Mutational analysis of a nanobody designed against a resolvase HTH domain

A single histidine, the only one in the target chain, lies near the end of a helix, with leucines on one side and a short loop on the other. It belongs to a resolvase HTH domain-containing protein from an uncultured Gammaproteobacteria bacterium, and the surface around it is the site addressed here by a 120-residue nanobody. All structures and binding outcomes are computed rather than measured.

Target sequence: MDEIKQLKKQTKLMRKKRYYKSKLEPKRSKLLLMHSKGASIAEIQRWLLSERIKVNYSTVYRFIKG

Starting nanobody: EVQLAESGGGLVEPGGSLRLSCAASGRTFDIYPMGWGRQAPGKQRELVATIFSSGYTVYVDSVKGRFTISRDNAKNTVYLQMNSLKPEDTAVYYCNARYQLGRYSEGTSWGQGTQVTVSS

Backbone model:
């Protein structure tokens, strides 16, 4: 029982990582430029939502940090 | 929380070079970009160059090809190599670091600045 729950957790995490990489990586230079010019992580998150990309704060932070 | 110490400024003739250094101390664990801004007399401070912990760099157009930012992660130190200096590069140069304070908040630190003067 616990092994199956752990495997399903791993699968969900791997799908999320692939999704965010496919949506964010094409925008890397723009996101880093926005941040270097003073945009906060929260403002970048809001901009991504306006581009129809819904990601949580920590995902944006980890992406910007590298 | 994060202290920044700049060095390397000075007087140089046009076409010359300078290398600025900035060492970070204090709570350096969560610094994720460091960079340089500058402020000329009577003007607003502008960002010049940023280096992210990934190694990715960003430059303002007026310094592309002339300035190079680099980072020594082991020392929490960034450098700005400034080549082909022009009188319009004259400014006080400030080191900058942004860092994670908590789960959803960022901090920002600026150094005290180092004067760069480009004059014949």
């Amino acid at each position: 029982m616990d092994e199956i729950k752990q495997l399903k957790k791993q699968t969900k995490l791997m799908r999320k990582k692939r999704y965010y990489k496919s949506k964010l990586e094409p925008k890397r230079s723009k996101l880093l430029l926005m941040h270097s010019k003073g945009a906060s992580i929260a403002e970048i998150q809001r901009w991504l939502l306006s581009e129809r990309i819904k990601v949580n704060y920590s995902t944006v932070y980890r992406f910007i940090k590298g | 929380e994060v202290q920044l110490a700049e060095s390397g400024g000075g007087l140089v003739e046009p076409g010359g070079s300078l290398r600025l250094s900035c060492a970070a101390s204090g709570r350096t664990f969560d610094i994720y970009p460091m960079g340089w801004g500058r402020q000329a007399p009577g003007k607003q401070r502008e960002l010049v160059a940023t280096i992210f912990s990934s190694g990715y760099t960003v430059y303002v157009d007026s310094v592309k090809g002339r300035f190079t930012i680099s980072r020594d992660n082991a020392k929490n130190t960034v450098y700005l190599q400034m080549n082909s200096l022009k009188p319009e590069d004259t400014a006080v140069y400030y080191c900058n670091a942004r860092y994670q304070l908590g789960r959803y908040s960022e901090g920002t630190s600026w150094g005290q600045g180092t004067q760069v003067t480009v004059s014949s």

Residues are numbered sequentially along each chain, not by an antibody scheme. The histidine is target H35. Each mutant is made from the working design, the best so far, and replaces it only if predicted to bind better.

1. Y32W+R98K changes two binder residues that meet target H35. Y32, in CDR1, hydrogen-bonds to it and rests against H35, Y61, I64 and K65, while R98, in CDR3, lies against H35 and hydrogen-bonds to the backbone of H35 and A39. The predicted verdict is weaker binding. The mutant has no reliable placement on the target. Lysine may be unable to reproduce arginine's spread of hydrogen bonds, but this pair cannot separate the two mutations.

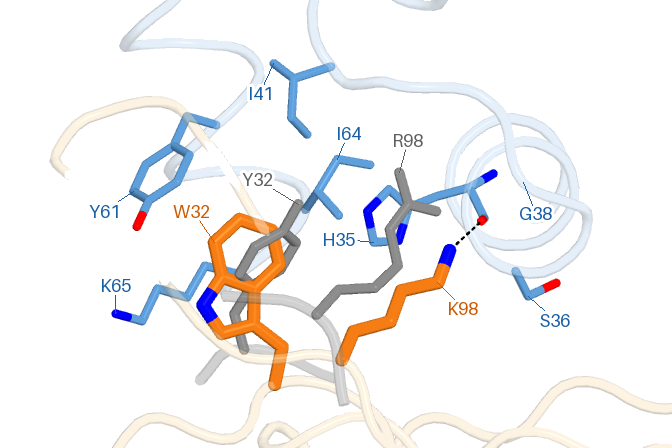
Y32W+R98K beside target H35, Y61, I64 and K65, with old side chains in gray, new ones in orange and target residues in blue. Here and below, any dashes link polar atoms that lie close in one sampled model; the text follows the consensus of the predictions, so the two can differ.

2. Y104V replaces a CDR3 tyrosine that lies against target Y57. If it is introduced, binding is expected to suffer severely. No dependable pose emerges, plausibly because a short, branched valine cannot supply the reach and flat surface of an aromatic ring.

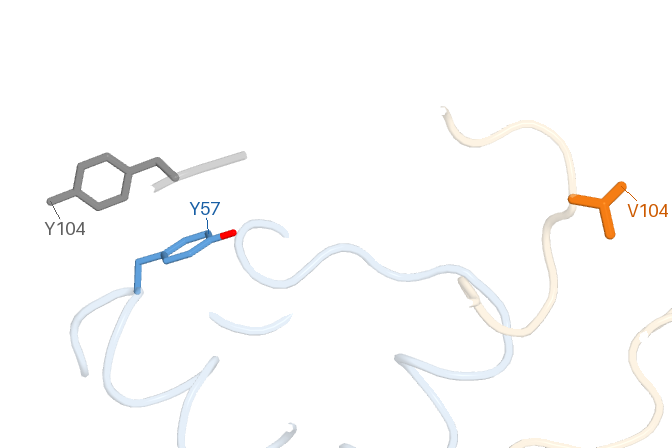
Y104V near target Y57, with the mutant laid onto the earlier design's pose.

3. F52D+S105W alters CDR2 residue F52, which sits against target L32, H35 and I64, and CDR3 residue S105, which only grazes target Y57. When both are applied, modelled binding weakens sharply, and the pose becomes uncertain. Burying a carboxylate against leucine and isoleucine is probably costly, although the added tryptophan may also contribute.

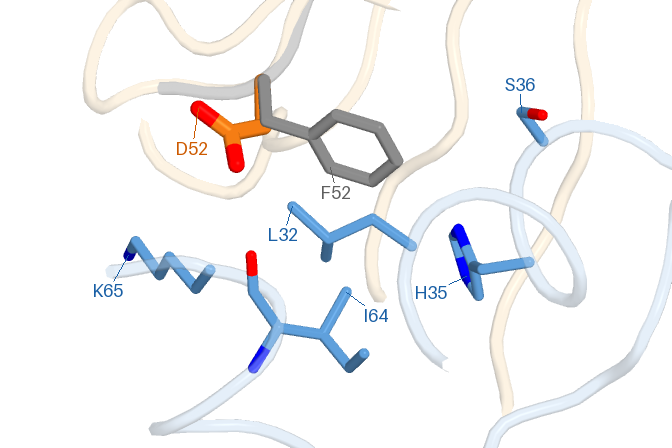
F52D among target L32, H35 and I64, with the mutant laid onto the earlier design's pose.

4. The binder is altered by Y56I, at a CDR2 tyrosine covering target R28, S29 and L32. Its predicted grip stays about the same, and the mutation is not kept. I56 touches only L32; elsewhere, binder S53 settles against target K65 and binder L47 leaves target K37. The contact with L32 may be most of what this position needs.

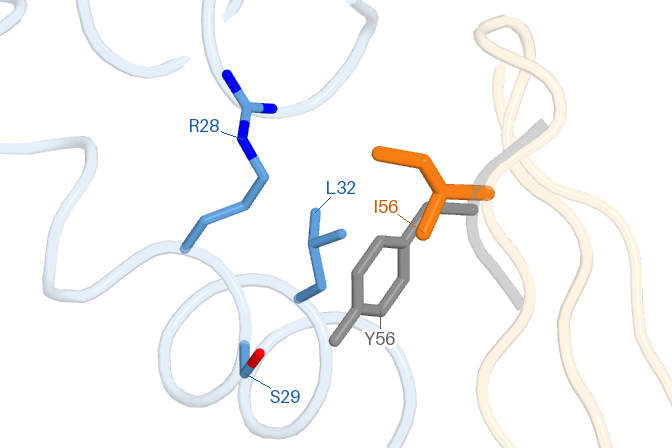
Y56I beside target R28, S29 and L32.

5. S53R replaces a CDR2 serine that hydrogen-bonds to the backbone of target K65. Per the model, it probably boosts affinity, and this mutant becomes the working design. R53 merely brushes K65 and G66 at the end of the target chain, so the contacts do not explain the gain.

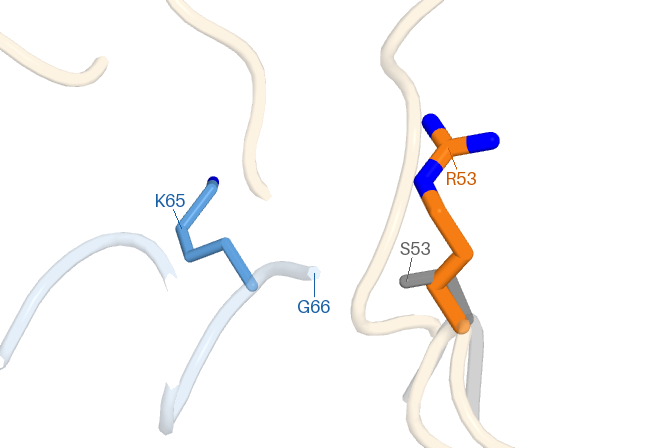
S53R beside target K65 and G66.

6. Y104V is now made alongside R53, again removing the ring that meets target Y57. The computed verdict is much poorer binding, without a trustworthy pose. The same result in two backgrounds strengthens the inference that the ring matters.

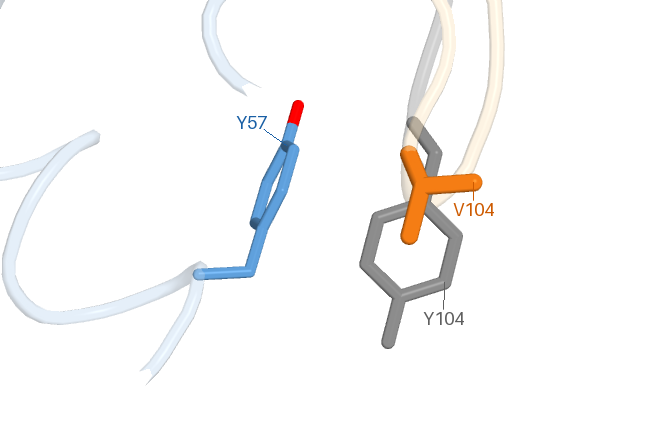
Y104V beside target Y57.

7. F52Y adds a hydroxyl to the binder ring, which in the working design contacts target L32 and I64. With it, a large impairment is predicted. Y52 nevertheless keeps those contacts, lies against H35, and hydrogen-bonds to H35 and the backbone of L32 and S36. Binder Y32 gains contacts with target H35, Y61 and K65, but binder E106 loses its salt bridge to K65. Accommodating the hydroxyl may shift the interface at a cost that the extra bonds cannot repay.

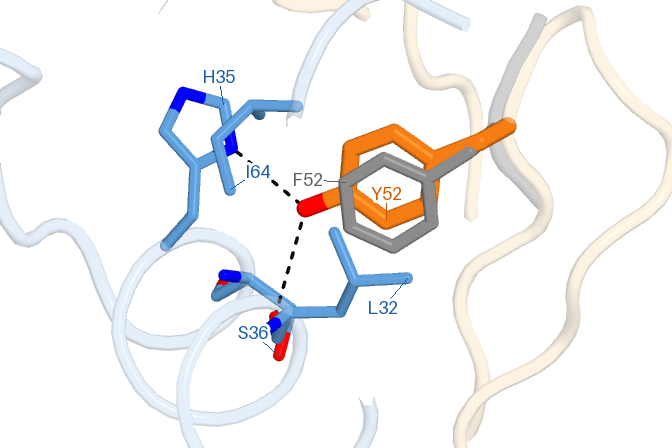
F52Y among target L32, H35, S36 and I64.

8. F29S changes a CDR1 phenylalanine with no consistent target contact. When it is applied, predicted binding weakens. The serine is equally detached. Binder Y56, V58 and R98 gain contacts with target S29, S36 and H35, respectively, while the E106 salt bridge disappears. The effect is presumably indirect, perhaps through the shape of CDR1.

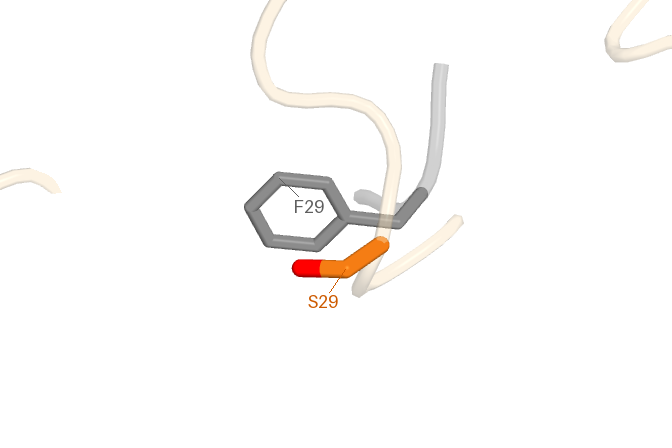
F29S, with no target residue close enough to be drawn.

9. The binder is altered by R98W, replacing the arginine that bonds to the backbone of target H35 and A39 and lies against H35 and G38. Its modelled grip loosens greatly, and no convincing pose remains. Exposed backbone carbonyls at a helix end suit a positive hydrogen-bond donor, a role that a rigid, neutral indole probably fills poorly.

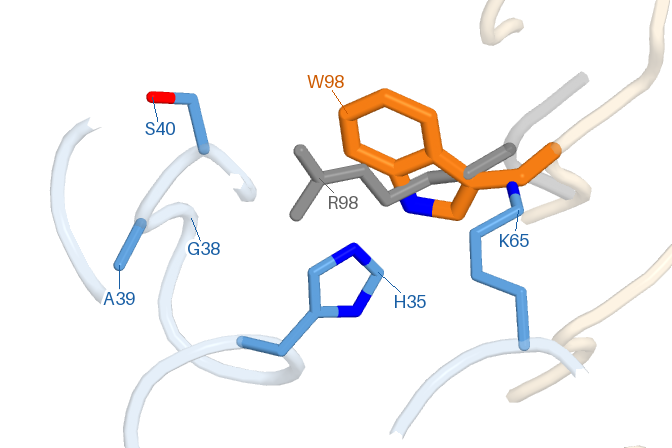
R98W near target H35, G38 and A39, with the mutant laid onto the earlier design's pose.

10. V58P+R98N changes the same arginine together with a CDR2 valine that contacts target L32 and L33. Per the model, the pair probably lowers affinity a great deal. The binder cannot be placed with confidence. Asparagine may be too short to reach the target backbone, and proline may distort the binder's strand; either could account for the loss.

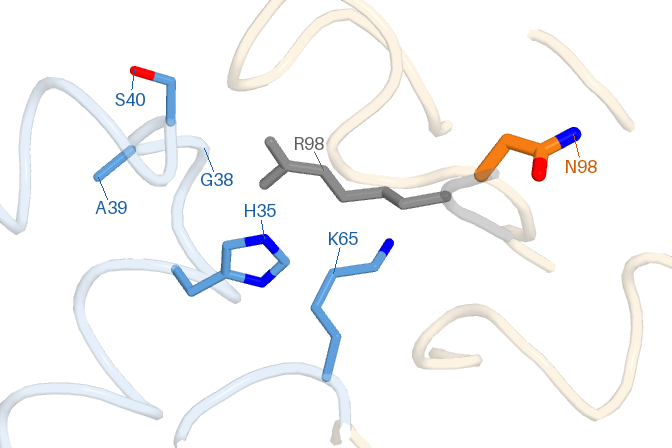
R98N near target H35, G38 and A39, with the mutant laid onto the earlier design's pose.

11. F52W enlarges the binder ring facing target L32 and I64. The verdict is a large predicted loss of binding, with no settled pose. Taken with the tyrosine result, this suggests little room for anything beyond a phenyl ring.

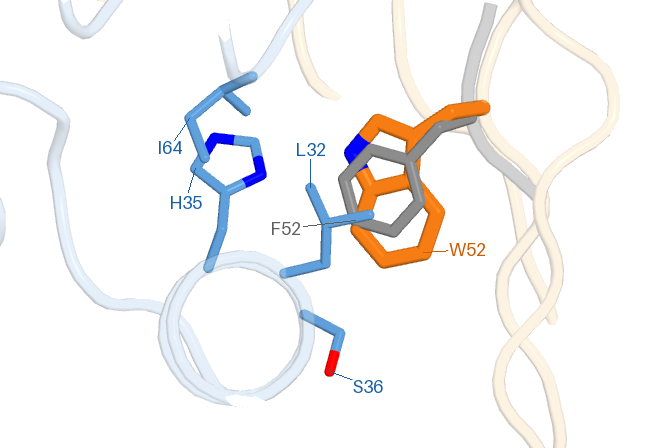
F52W among target L32, H35, S36 and I64.

12. T50A shortens a CDR2 threonine that rests on target S36. If it is introduced, binding is expected to decline. A50 scarcely reaches S36, and although binder Y32 gains contacts with target H35 and Y61, the E106 salt bridge is lost. Threonine probably fills this small polar site better than alanine.

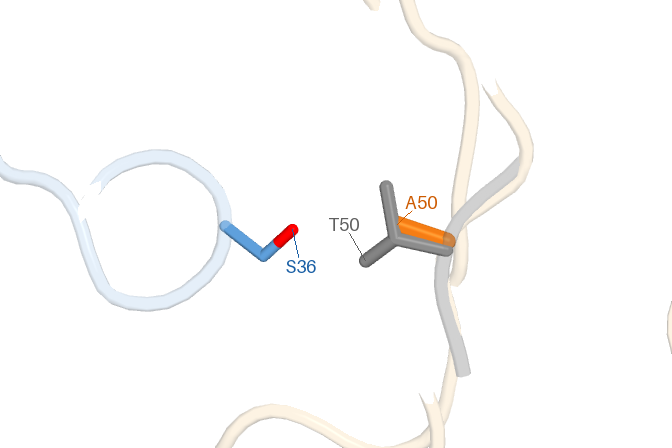
T50A beside target S36.

13. E106D removes one methylene from the CDR3 glutamate, which in the working design hydrogen-bonds to target H35 and forms the salt bridge with K65. When it is applied, computed binding falls steeply and the pose is no longer well defined. Because the charge is preserved, the likely problem is reach.

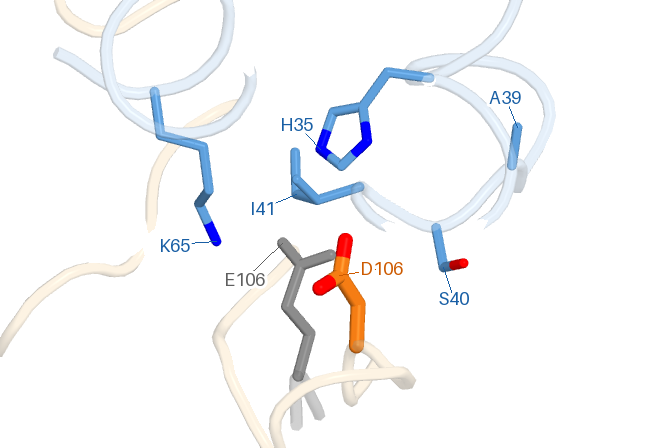
E106D near target H35, I41 and K65.

14. The binder is altered by F52M, exchanging the ring against target L32 and I64 for a flexible nonpolar chain. Its predicted grip is much looser, and its placement unreliable. Hydrophobicity alone appears insufficient: all the replacements at this position are consistent with a need for phenylalanine's particular shape.

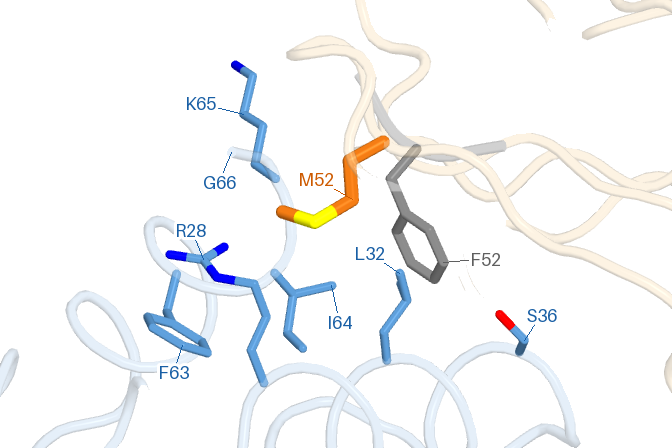
F52M near target L32, S36 and I64.

15. Y32W is made alone, at a CDR1 tyrosine that now only skims target K65. Per the model, it probably raises affinity, and it joins S53R in the working design. W32 makes a backbone hydrogen bond with K65. Binder R98 gains a hydrogen bond to H35 and a backbone bond with K65, and binder Y104 gains a backbone bond with Y57. Tryptophan may therefore help by seating the neighboring loops. This points to R98K as the liability in the first mutant, although the backgrounds differ at position 53.

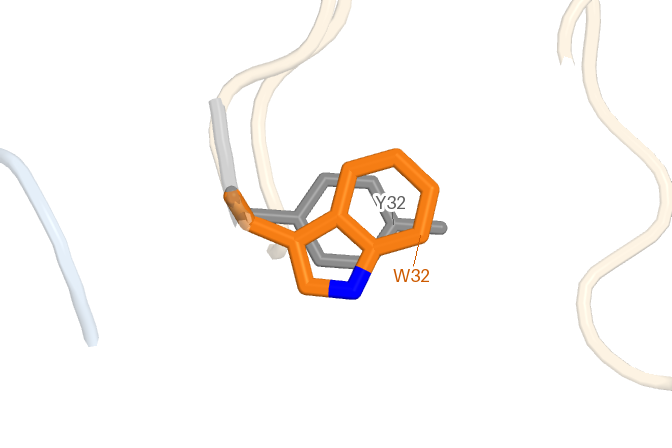
Y32W, with no target residue close enough to be drawn.

16. E106S substitutes a small neutral side chain for the binder glutamate linking target H35 and K65. The modelled verdict is far weaker binding, with no credible pose. Together with the aspartate result, this suggests that a carboxylate must be held at glutamate's length to serve both partners.

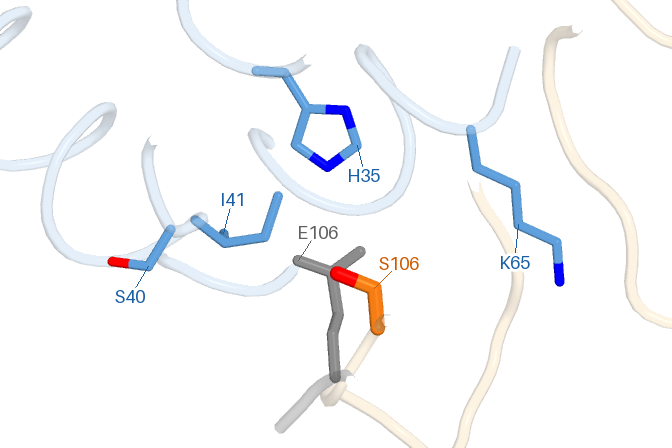
E106S near target H35, I41 and K65.

17. F29S+Y56H combines a CDR1 position that lacks regular target contact with the CDR2 tyrosine lying against target R28 and L32. If both are introduced, binding is predicted to improve, and both are carried forward. Binder S29 remains detached, and H56 keeps the tyrosine's two partners, so the contacts offer no explanation. F29S alone was unfavorable in an earlier background, but Y56H is never tested alone, and neither can be given the credit.

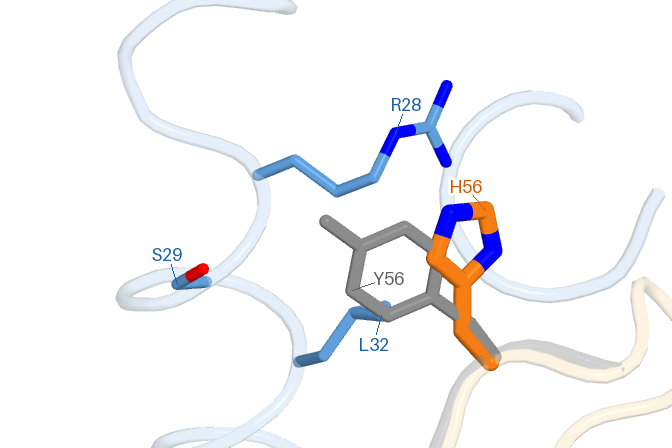
Y56H beside target R28, S29 and L32.

The best design overall is F29S+Y32W+S53R+Y56H. It is predicted to bind far better than the starting nanobody, with a confidently modelled interface.

Final nanobody: EVQLAESGGGLVEPGGSLRLSCAASGRTSDIWPMGWGRQAPGKQRELVATIFRSGHTVYVDSVKGRFTISRDNAKNTVYLQMNSLKPEDTAVYYCNARYQLGRYSEGTSWGQGTQVTVSS

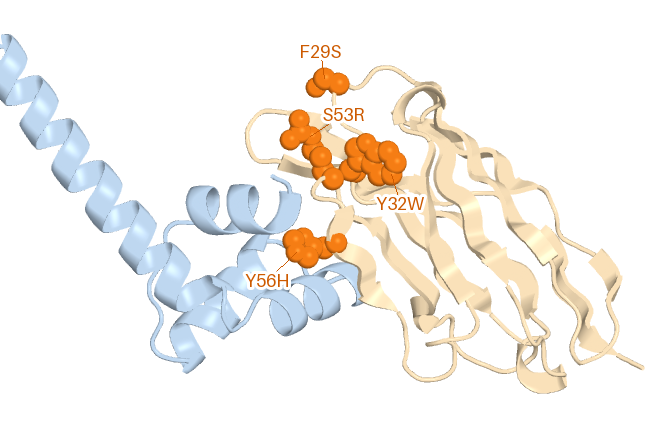
The final complex, with the target in pale blue, the binder in pale orange and the side chains that differ from the start as orange spheres.

For this target, the predictions favor a binder that surrounds H35 with precisely sized side chains. Arginine at binder position 98 bonds to H35 and the backbone of H35 and A39, glutamate at 106 links H35 to K65, and phenylalanine at 52 fits against L32 and H35. Tyrosine at 104 lies along target Y57, S58 and Y61 and hydrogen-bonds to R62, while threonine at 50 hydrogen-bonds to S36. Binder P33, L47 and V58 add nonpolar contacts along the H35 helix, though none is tested alone.

The predictions leave more freedom at the margins, favoring tryptophan at binder position 32 and arginine at 53, and tolerating tyrosine, isoleucine or histidine at 56, against target L32. They disfavor shortening T50, Y104 or E106 and replacing F52 or R98. Even an added hydroxyl or a missing methylene can be costly in the central positions, and extra hydrogen bonds alone do not ensure better predicted binding.